User: My target is the NIF system FeS cluster assembly NifU N-terminal domain-containing protein from Pseudomonadota: MIDNIYSYTILKHAACISKIGRLNNPDATSKKHAHLCGSTVLVDLKIDNNIVTDFSHEVNACVLGQASSSILAHHIIGKKTQDIKMLHKIIQYMLIKDGPPPSAPFEAFSCLQPIKDYKERHASTMLTFNAVIDCIEQIEEKTND

The starting design is a 65-residue minibinder: SDELAKKILSLVEKVEKGDYKAELELLINALELAKEKGIDEKEIEDIFFSHNYVDKIKKLVKKYQ

The two are predicted to dock like this:
């Protein structure tokens, strides 16, 4: 049933996207593409002491990709990079292995859970996370941790 | 139905000009049109799974007017 994944909550998130644009001096930039839907996401990120201090993105995505990007944009600033890495793994496990949805402070991502049953939709849903993880990895490599 | 189609096209114009607030109403009304016309669930799913879904909704409305 299409209503299962295109819930009111998903549509609202897609329509309420924020942080559109570019940062002047990002610490890292990453652009990701989902082949099947033609979606692209570009993320600019700034991190200080392993905390995200600024975020911006350019999103040309399907409804699910835009919803996913919107939710992350509303939650990412002020978060520790380690918690974002853990969130990425939790979302992957939820979609791929029928794992539980994220708990606080990331419970807003629970609306993505029905996408687990639509494997071809996973890549577009994960685009924004993949871009953010890439940004975090670029920054960590520069600090030579 | 004619009324719904006109509403959707008006919302498409707003979204094309960058009015994201109109997008929620657009998506909801597109689903409503699909249910009203008995449009195949896969056709709607393919539209929403496209990065240019706003343009495809516009074409859907014109196809089923």
């Amino acid at each position: 049933m299409i209503d299962n994944i295109y819930s009111y909550t998903i549509l609202k998130h897609a329509a309420c996207i924020s942080k559109i644009g570019r940062l002047n001096n990002p610490d890292a930039t990453s652009k990701k593409h989902a082949h099947l839907c033609g979606s692209t996401v570009l993320v600019d990120l700034k991190i200080d002491n392993n905390i995200v201090t600024d975020f911006s993105h350019e999103v040309n995505a399907c409804v699910l990709g835009q919803a996913s990007s919107s939710i992350l944009a509303h939650h990412i600033i002020g978060k520790k990079t380690q918690d974002i890495k853990m969130l990425h793994k939790i979302i992957q496990y939820m979609l791929i292995k029928d794992g539980p949805p994220p708990s606080a402070p990331f419970e807003a991502f629970s609306c993505l859970q029905p996408i687990k049953d639509y494997k071809e939709r996973h890549a577009s849903t994960m685009l924004t996370f993949n871009a953010v993880i890439d940004c975090i990895e670029q920054i960590e490599e520069k600090t030579n941790d | 139905s004619d009324e719904l189609a006109k509403k959707i096209l008006s919302l498409v114009e707003k979204v094309e000009k960058g009015d994201y607030k109109a997008e929620l109403e657009l998506l909801i009304n597109a689903l409503e049109l699909a249910k009203e016309k008995g449009i195949d669930e896969k056709e709607i799913e393919d539209i929403f799974f496209s990065h240019n879904y706003v343009d495809k909704i516009k074409k859907l409305v014109k196809k089923y007017q």

How does it sit?

Expert: Its second helix lies against target Tyr8, Leu11, Lys12, Ala15 and Ile17. Its third helix covers target Ile2, Tyr6 and Val63, and the loop after it meets target Cys37, Gly38, Asn60 and Ala61. All structures and binding outcomes here are computed, with no experiment behind them. This design is the first template, and any mutant that improves on the template replaces it.

User: Binder Glu45 packs against target Ile2, and binder Phe49 against target Leu36, Cys37 and Arg121. Tell me what E45I with F49M does to affinity.

Expert: It lowers predicted affinity sharply. The mutant has no reliable pose, so there are no new contacts to read and no way to divide the blame.

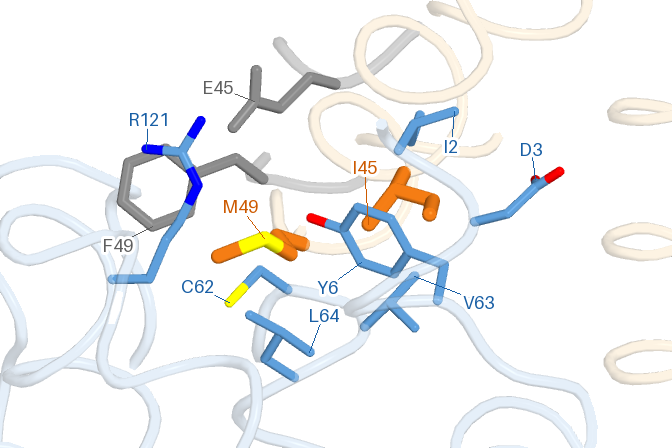
E45I and F49M overlaid on the template's pose near target Ile2, Tyr6 and Arg121, with old side chains gray, new ones orange and target residues blue. Here and below, any dashes link polar atoms that lie close in one sampled model; the text goes by what most predictions agree on, which may be fewer bonds.

User: Leu24 rests on target Tyr8, Leu11 and Lys12, and Glu41 on target Ile2. After L24Y and E41P, how well does it bind?

Expert: Probably far less well, with no convincing placement. Tyrosine may crowd leucine's site, or proline may disturb the third helix.

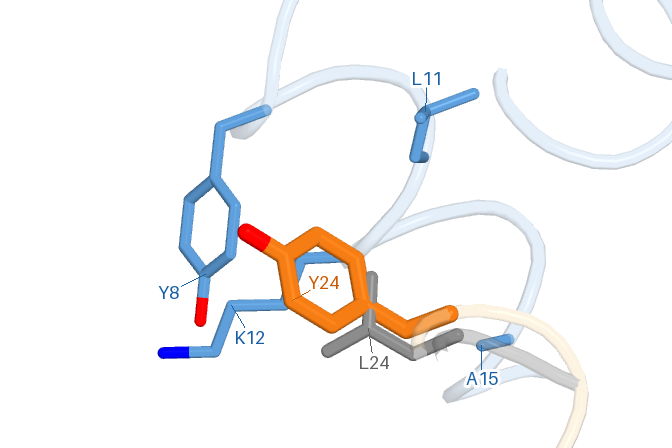
L24Y overlaid on the template's pose near target Tyr8, Leu11 and Lys12.

User: Do E41D, S50I and H51L together make it stick better?

Expert: Besides Glu41's contact with target Ile2, Ser50 grazes target Cys37, Ala61 and Cys62, while His51 makes a backbone hydrogen bond with Cys37 and packs against Gly38, Asn60 and Ala61. Predicted binding gets much worse, and the pose is uncertain. Two greasy side chains may suit this loop poorly, though Asp41 could also contribute.

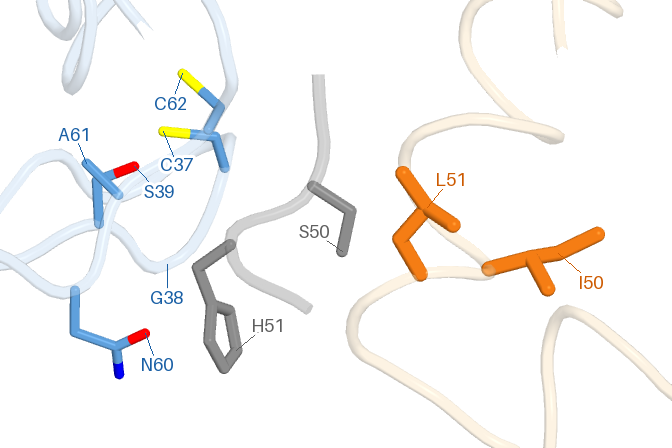
S50I and H51L overlaid on the template's pose near target Cys37, Gly38 and Asn60.

User: Tyr53 packs on target Cys62 and Val63 and hydrogen-bonds to Gln66. Would Y53F plus H51L, in that same loop, change binding?

Expert: Yes, it is predicted to be far weaker, without a dependable pose. Both positions lose polar groups. Leu51 is common to two poor mutants, which makes it suspect without isolating it.

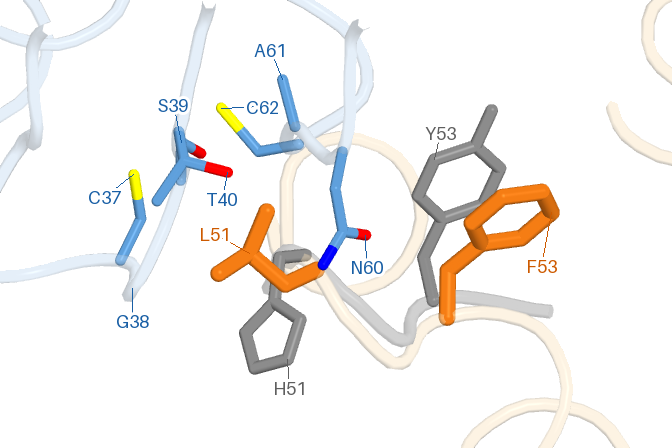
H51L and Y53F overlaid on the template's pose near target Cys37, Asn60 and Cys62.

User: Ile44 touches target Ile2, and Phe49 the patch around target Cys37. Tell me the effect of I44V with F49W.

Expert: Computed affinity falls steeply, and no clear arrangement emerges. Valine may cover Ile2 less well, or tryptophan may be too bulky.

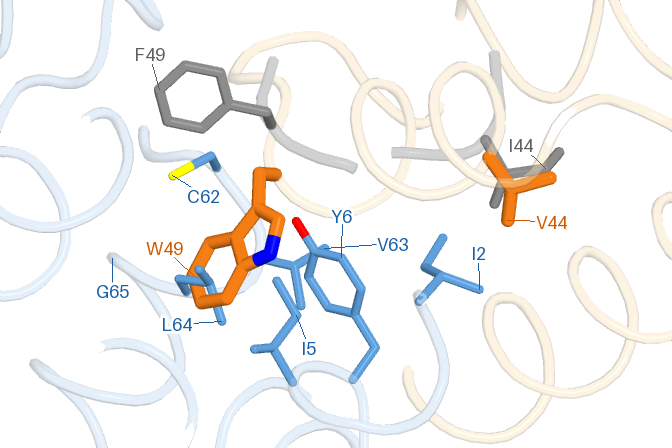
I44V and F49W overlaid on the template's pose near target Ile2, Tyr6 and Cys62.

User: Lys35 forms a salt bridge with target Asp3. Phe48 packs on target Tyr6 and Val63, with a backbone hydrogen bond to the latter. How does it bind after K35L and F48E?

Expert: Probably much less well, with no trustworthy pose. Putting a charge against a hydrophobic patch is a plausible cause, though the salt bridge goes too.

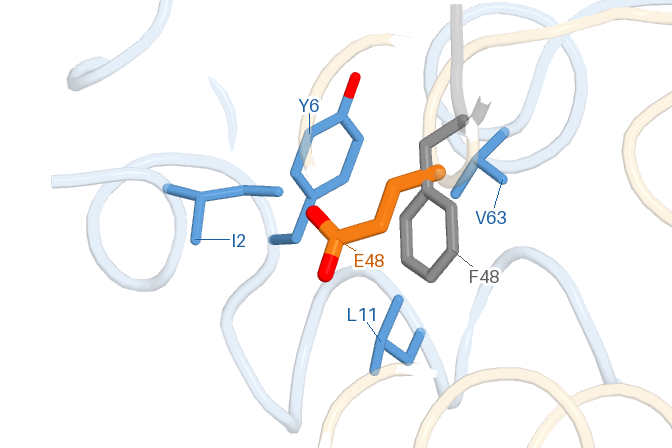
F48E overlaid on the template's pose near target Tyr6, Leu11 and Val63.

User: Back to Glu45, which lies on target Ile2. Does E45D alone improve binding?

Expert: Yes, predicted binding improves greatly. Asp45 packs against target Tyr6, hydrogen-bonds to it and forms a salt bridge with Arg121. The shorter side chain seems to put its carboxylate where both can reach it. Binder Glu23 and Tyr53 lose their hydrogen bonds to target Gln66, though Tyr53 now packs against it. This mutant becomes the template.

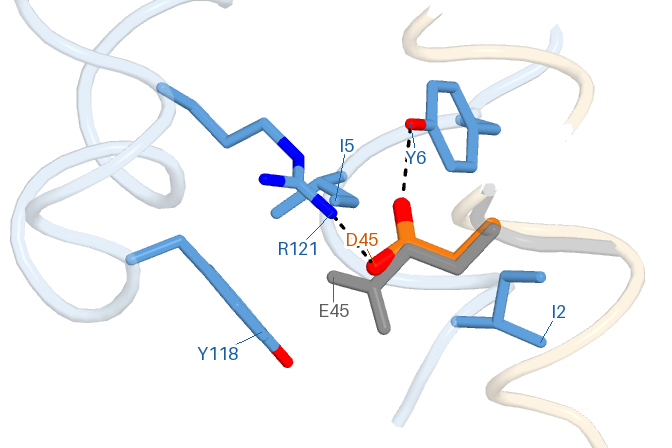
E45D beside target Ile2, Tyr6 and Arg121.

User: Glu23 touches target Ala15, and Asp45 holds target Tyr6 and Arg121. Would E23Y with D45V bind any differently?

Expert: Yes, far more weakly in the prediction, which finds no settled pose. Valine cannot replace the aspartate's polar bonds, and Tyr23's part is unknown.

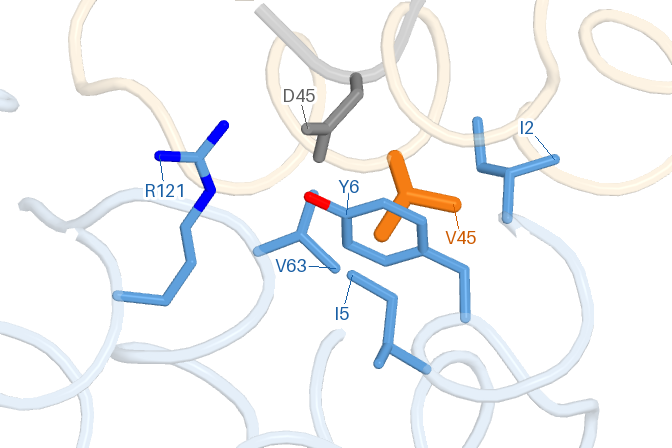
D45V overlaid on the template's pose near target Tyr6 and Arg121.

User: Tell me what D45V does with Y53V instead, where the tyrosine lies on target Cys62, Val63 and Gln66.

Expert: It cuts predicted affinity heavily and leaves the placement unresolved. Losing the carboxylate and losing the broad ring could each matter.

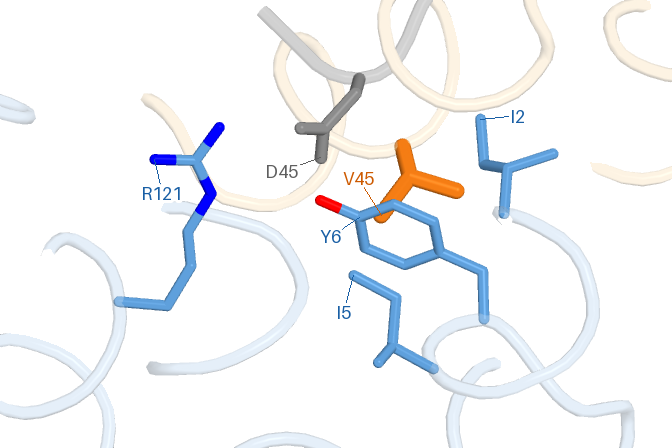
D45V overlaid on the template's pose near target Ile2, Tyr6 and Arg121.

User: Phe48 sits against target Tyr6 and Val63. How well does it bind after F48Y?

Expert: Probably far less well, with no credible pose. The only addition is a hydroxyl, which suggests this site lacks room or a bonding partner for it.

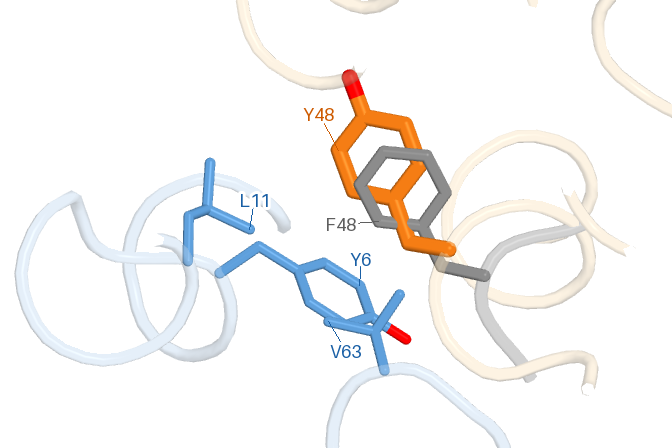
F48Y overlaid on the template's pose near target Tyr6, Leu11 and Val63.

User: Does the combination of E23V, I28E and D45Y bind better?

Expert: Glu23 touches target Ala15, Ile28 touches Tyr8, and Asp45 bridges Tyr6 and Arg121. Predicted binding becomes much worse, and the binder shifts. Val23 keeps Ala15, Glu28 hydrogen-bonds to Tyr8, and Tyr45 packs on Ile2, Tyr6 and Leu11. The salt bridges to target Arg121 and Asp3 vanish, binder Glu41 and Ile44 leave Ile2, and binder Asp46 nears the like-charged Asp3. The new contacts apparently cannot repay those losses.

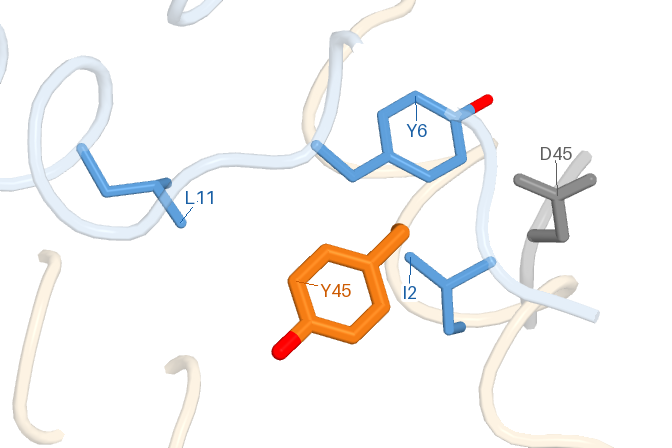
D45Y near target Ile2, Tyr6 and Leu11, with the template overlaid on the mutant's pose.

User: Phe49 now contacts target Leu36, Cys37, Cys62 and Arg121. Would F49V make a difference?

Expert: Yes, modelled binding is far weaker. Val49 reaches only Arg121. Binder His51 loses its backbone bond to target Cys37, and Tyr53 its packing on Gln66. The branched side chain may unsettle the neighboring loop.

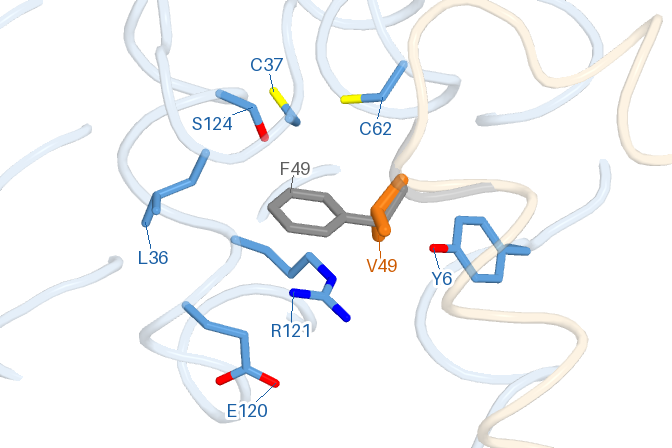
F49V near target Leu36, Cys37, Cys62 and Arg121.

User: Leu31 only brushes target Ile2, Tyr6 and Leu11, Phe49 has those four contacts, and Asp55 has no lasting partner. Tell me what L31I, F49G and D55R do together.

Expert: They raise predicted affinity, making this the template. Ile31 and Gly49 touch the target only lightly, and Arg55 has no stable contact. Binder Glu41 gains a hydrogen bond to target Ile2's backbone, while Asp45 nears the like-charged target Glu120. These contacts do little to explain the gain, and no single mutation can be credited. Still, the ring at 49 is dispensable here, so valine's trouble was probably more than lost bulk.

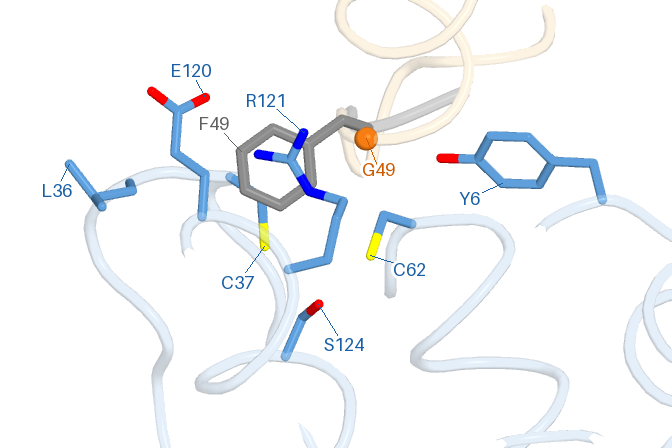
F49G near target Tyr6, Cys37, Cys62 and Arg121.

User: Leu27 packs against target Leu11. How does it bind after L27Q?

Expert: Probably much less well. Gln27 still touches Leu11, but binder Tyr53 loses target Cys62. A polar amide is likely a poor partner for this hydrophobic surface.

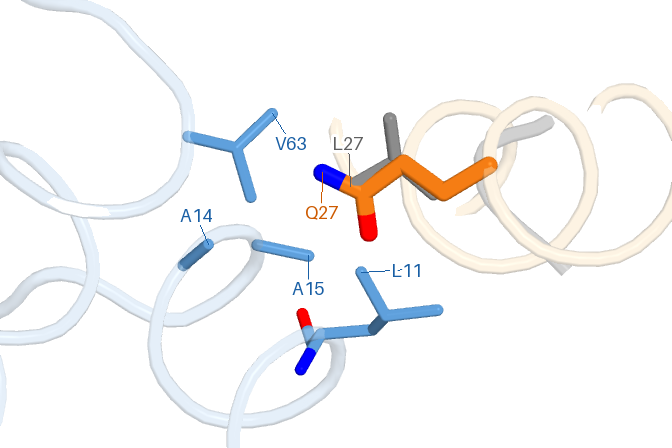
L27Q near target Leu11, Ala14 and Val63.

User: Does F48L, replacing the ring on target Tyr6 and Val63, tighten binding?

Expert: No, predicted binding stays roughly where it was, so the template is unchanged. Leu48 keeps both contacts and the backbone bond to Val63, and binder Ile31 now packs on target Leu11. The site seems to need a nonpolar side chain, aromatic or not.

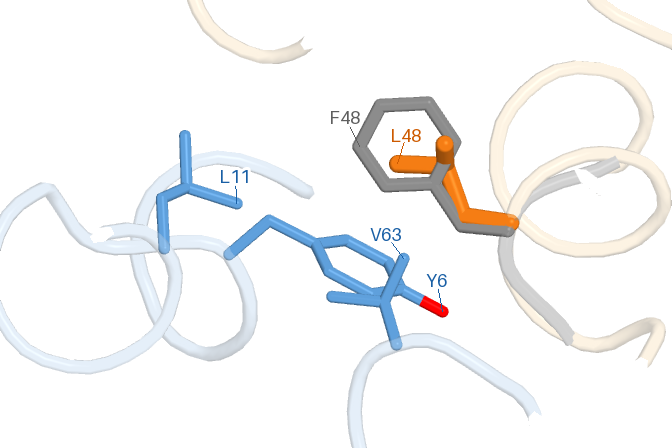
F48L near target Tyr6, Leu11 and Val63.

User: Glu23 touches target Ala15, and Leu27 target Leu11. Would E23Q with L27F alter binding?

Expert: Yes, it is predicted to be stronger, and this becomes the template. Gln23 keeps Ala15 and hydrogen-bonds to target Gln66, while Phe27 spans Leu11, Ala14 and Val63. Binder Tyr20 picks up target Ile17, and Asp45 adds a backbone bond to Arg121, although binder Lys42 nears that positive charge. Fuller hydrophobic packing and the new bonds may both help.

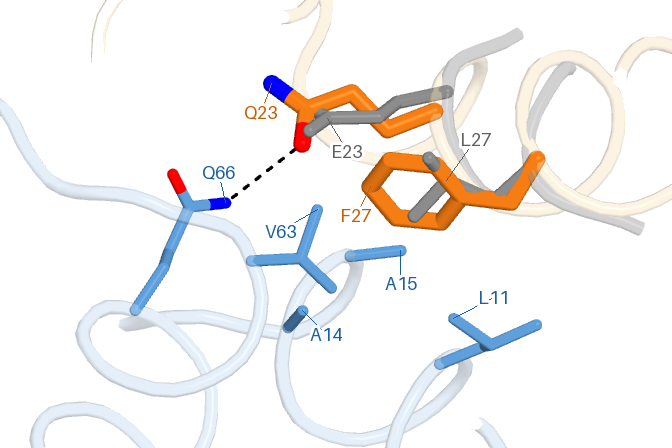
E23Q and L27F near target Leu11, Ala14, Val63 and Gln66.

User: Ser50 grazes the target, while His51 bonds to the backbone of target Cys37 and Gly38 and packs on Gly38, Asn60 and Ala61. Tell me what S50K with H51P does.

Expert: It leaves predicted affinity about the same, and the template stays. Pro51 keeps the packing but loses the hydrogen bonds. Lys50 bonds to target Leu36's backbone and packs on Cys37, and binder Lys42 no longer crowds target Arg121. These gains may offset the loss.

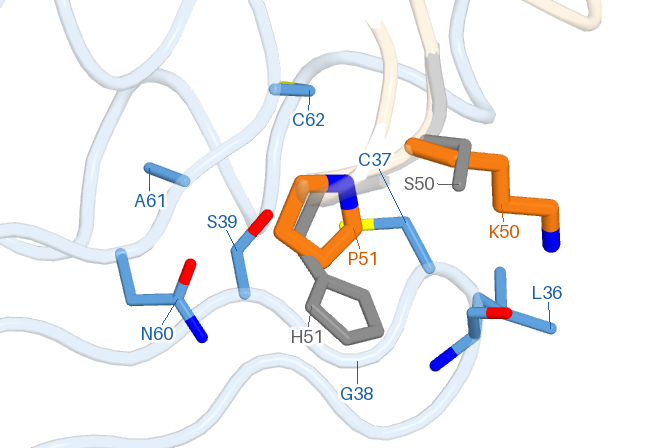
S50K and H51P near target Leu36, Cys37, Gly38 and Asn60.

User: Which design is best overall?

Expert: The one carrying E23Q, L27F, L31I, E45D, F49G and D55R, which has a confidently modelled interface and is predicted to bind far better than the start: SDELAKKILSLVEKVEKGDYKAQLELFINAIELAKEKGIDEKEIDDIFGSHNYVRKIKKLVKKYQ

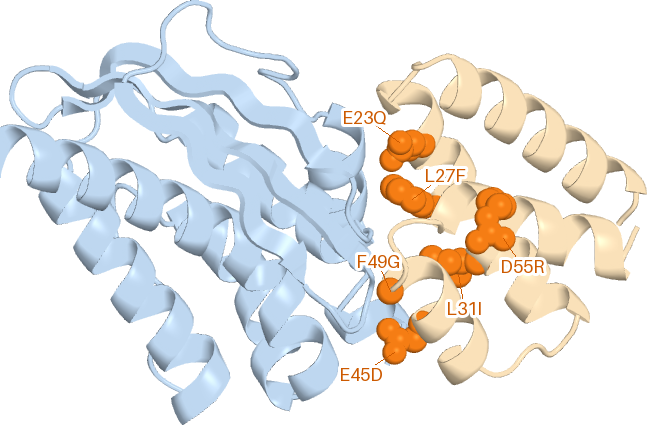
The final complex, with the target pale blue, the binder pale orange and side chains that differ from the start as orange spheres.

User: What does this target want from a binder?

Expert: The predictions favor aspartate at binder position 45, linking target Tyr6 and Arg121, the one improvement traced to a single mutation. They also favor nonpolar side chains around target Leu11 and Val63: phenylalanine or leucine at 48, and at 27 phenylalanine, seen together with a Gln23 that bonds to target Gln66.

The best model keeps binder Leu24 and Ile28 on target Tyr8, Ile31 and Ile44 on Ile2, and Tyr53 on Cys62, Val63 and Gln66, though none was changed alone. Its loop hydrogen-bonds to the target backbone around Cys37 through His51, and Lys50 with Pro51 does about as well. Glycine is accommodated at 49 alongside Ile31 and Arg55.

The predictions argue against glutamine at 27, a hydroxyl or charge at 48, and valine at 49. With less certainty, since those mutations came with others, they also disfavor leucine at 51 and hydrophobic replacements at 45.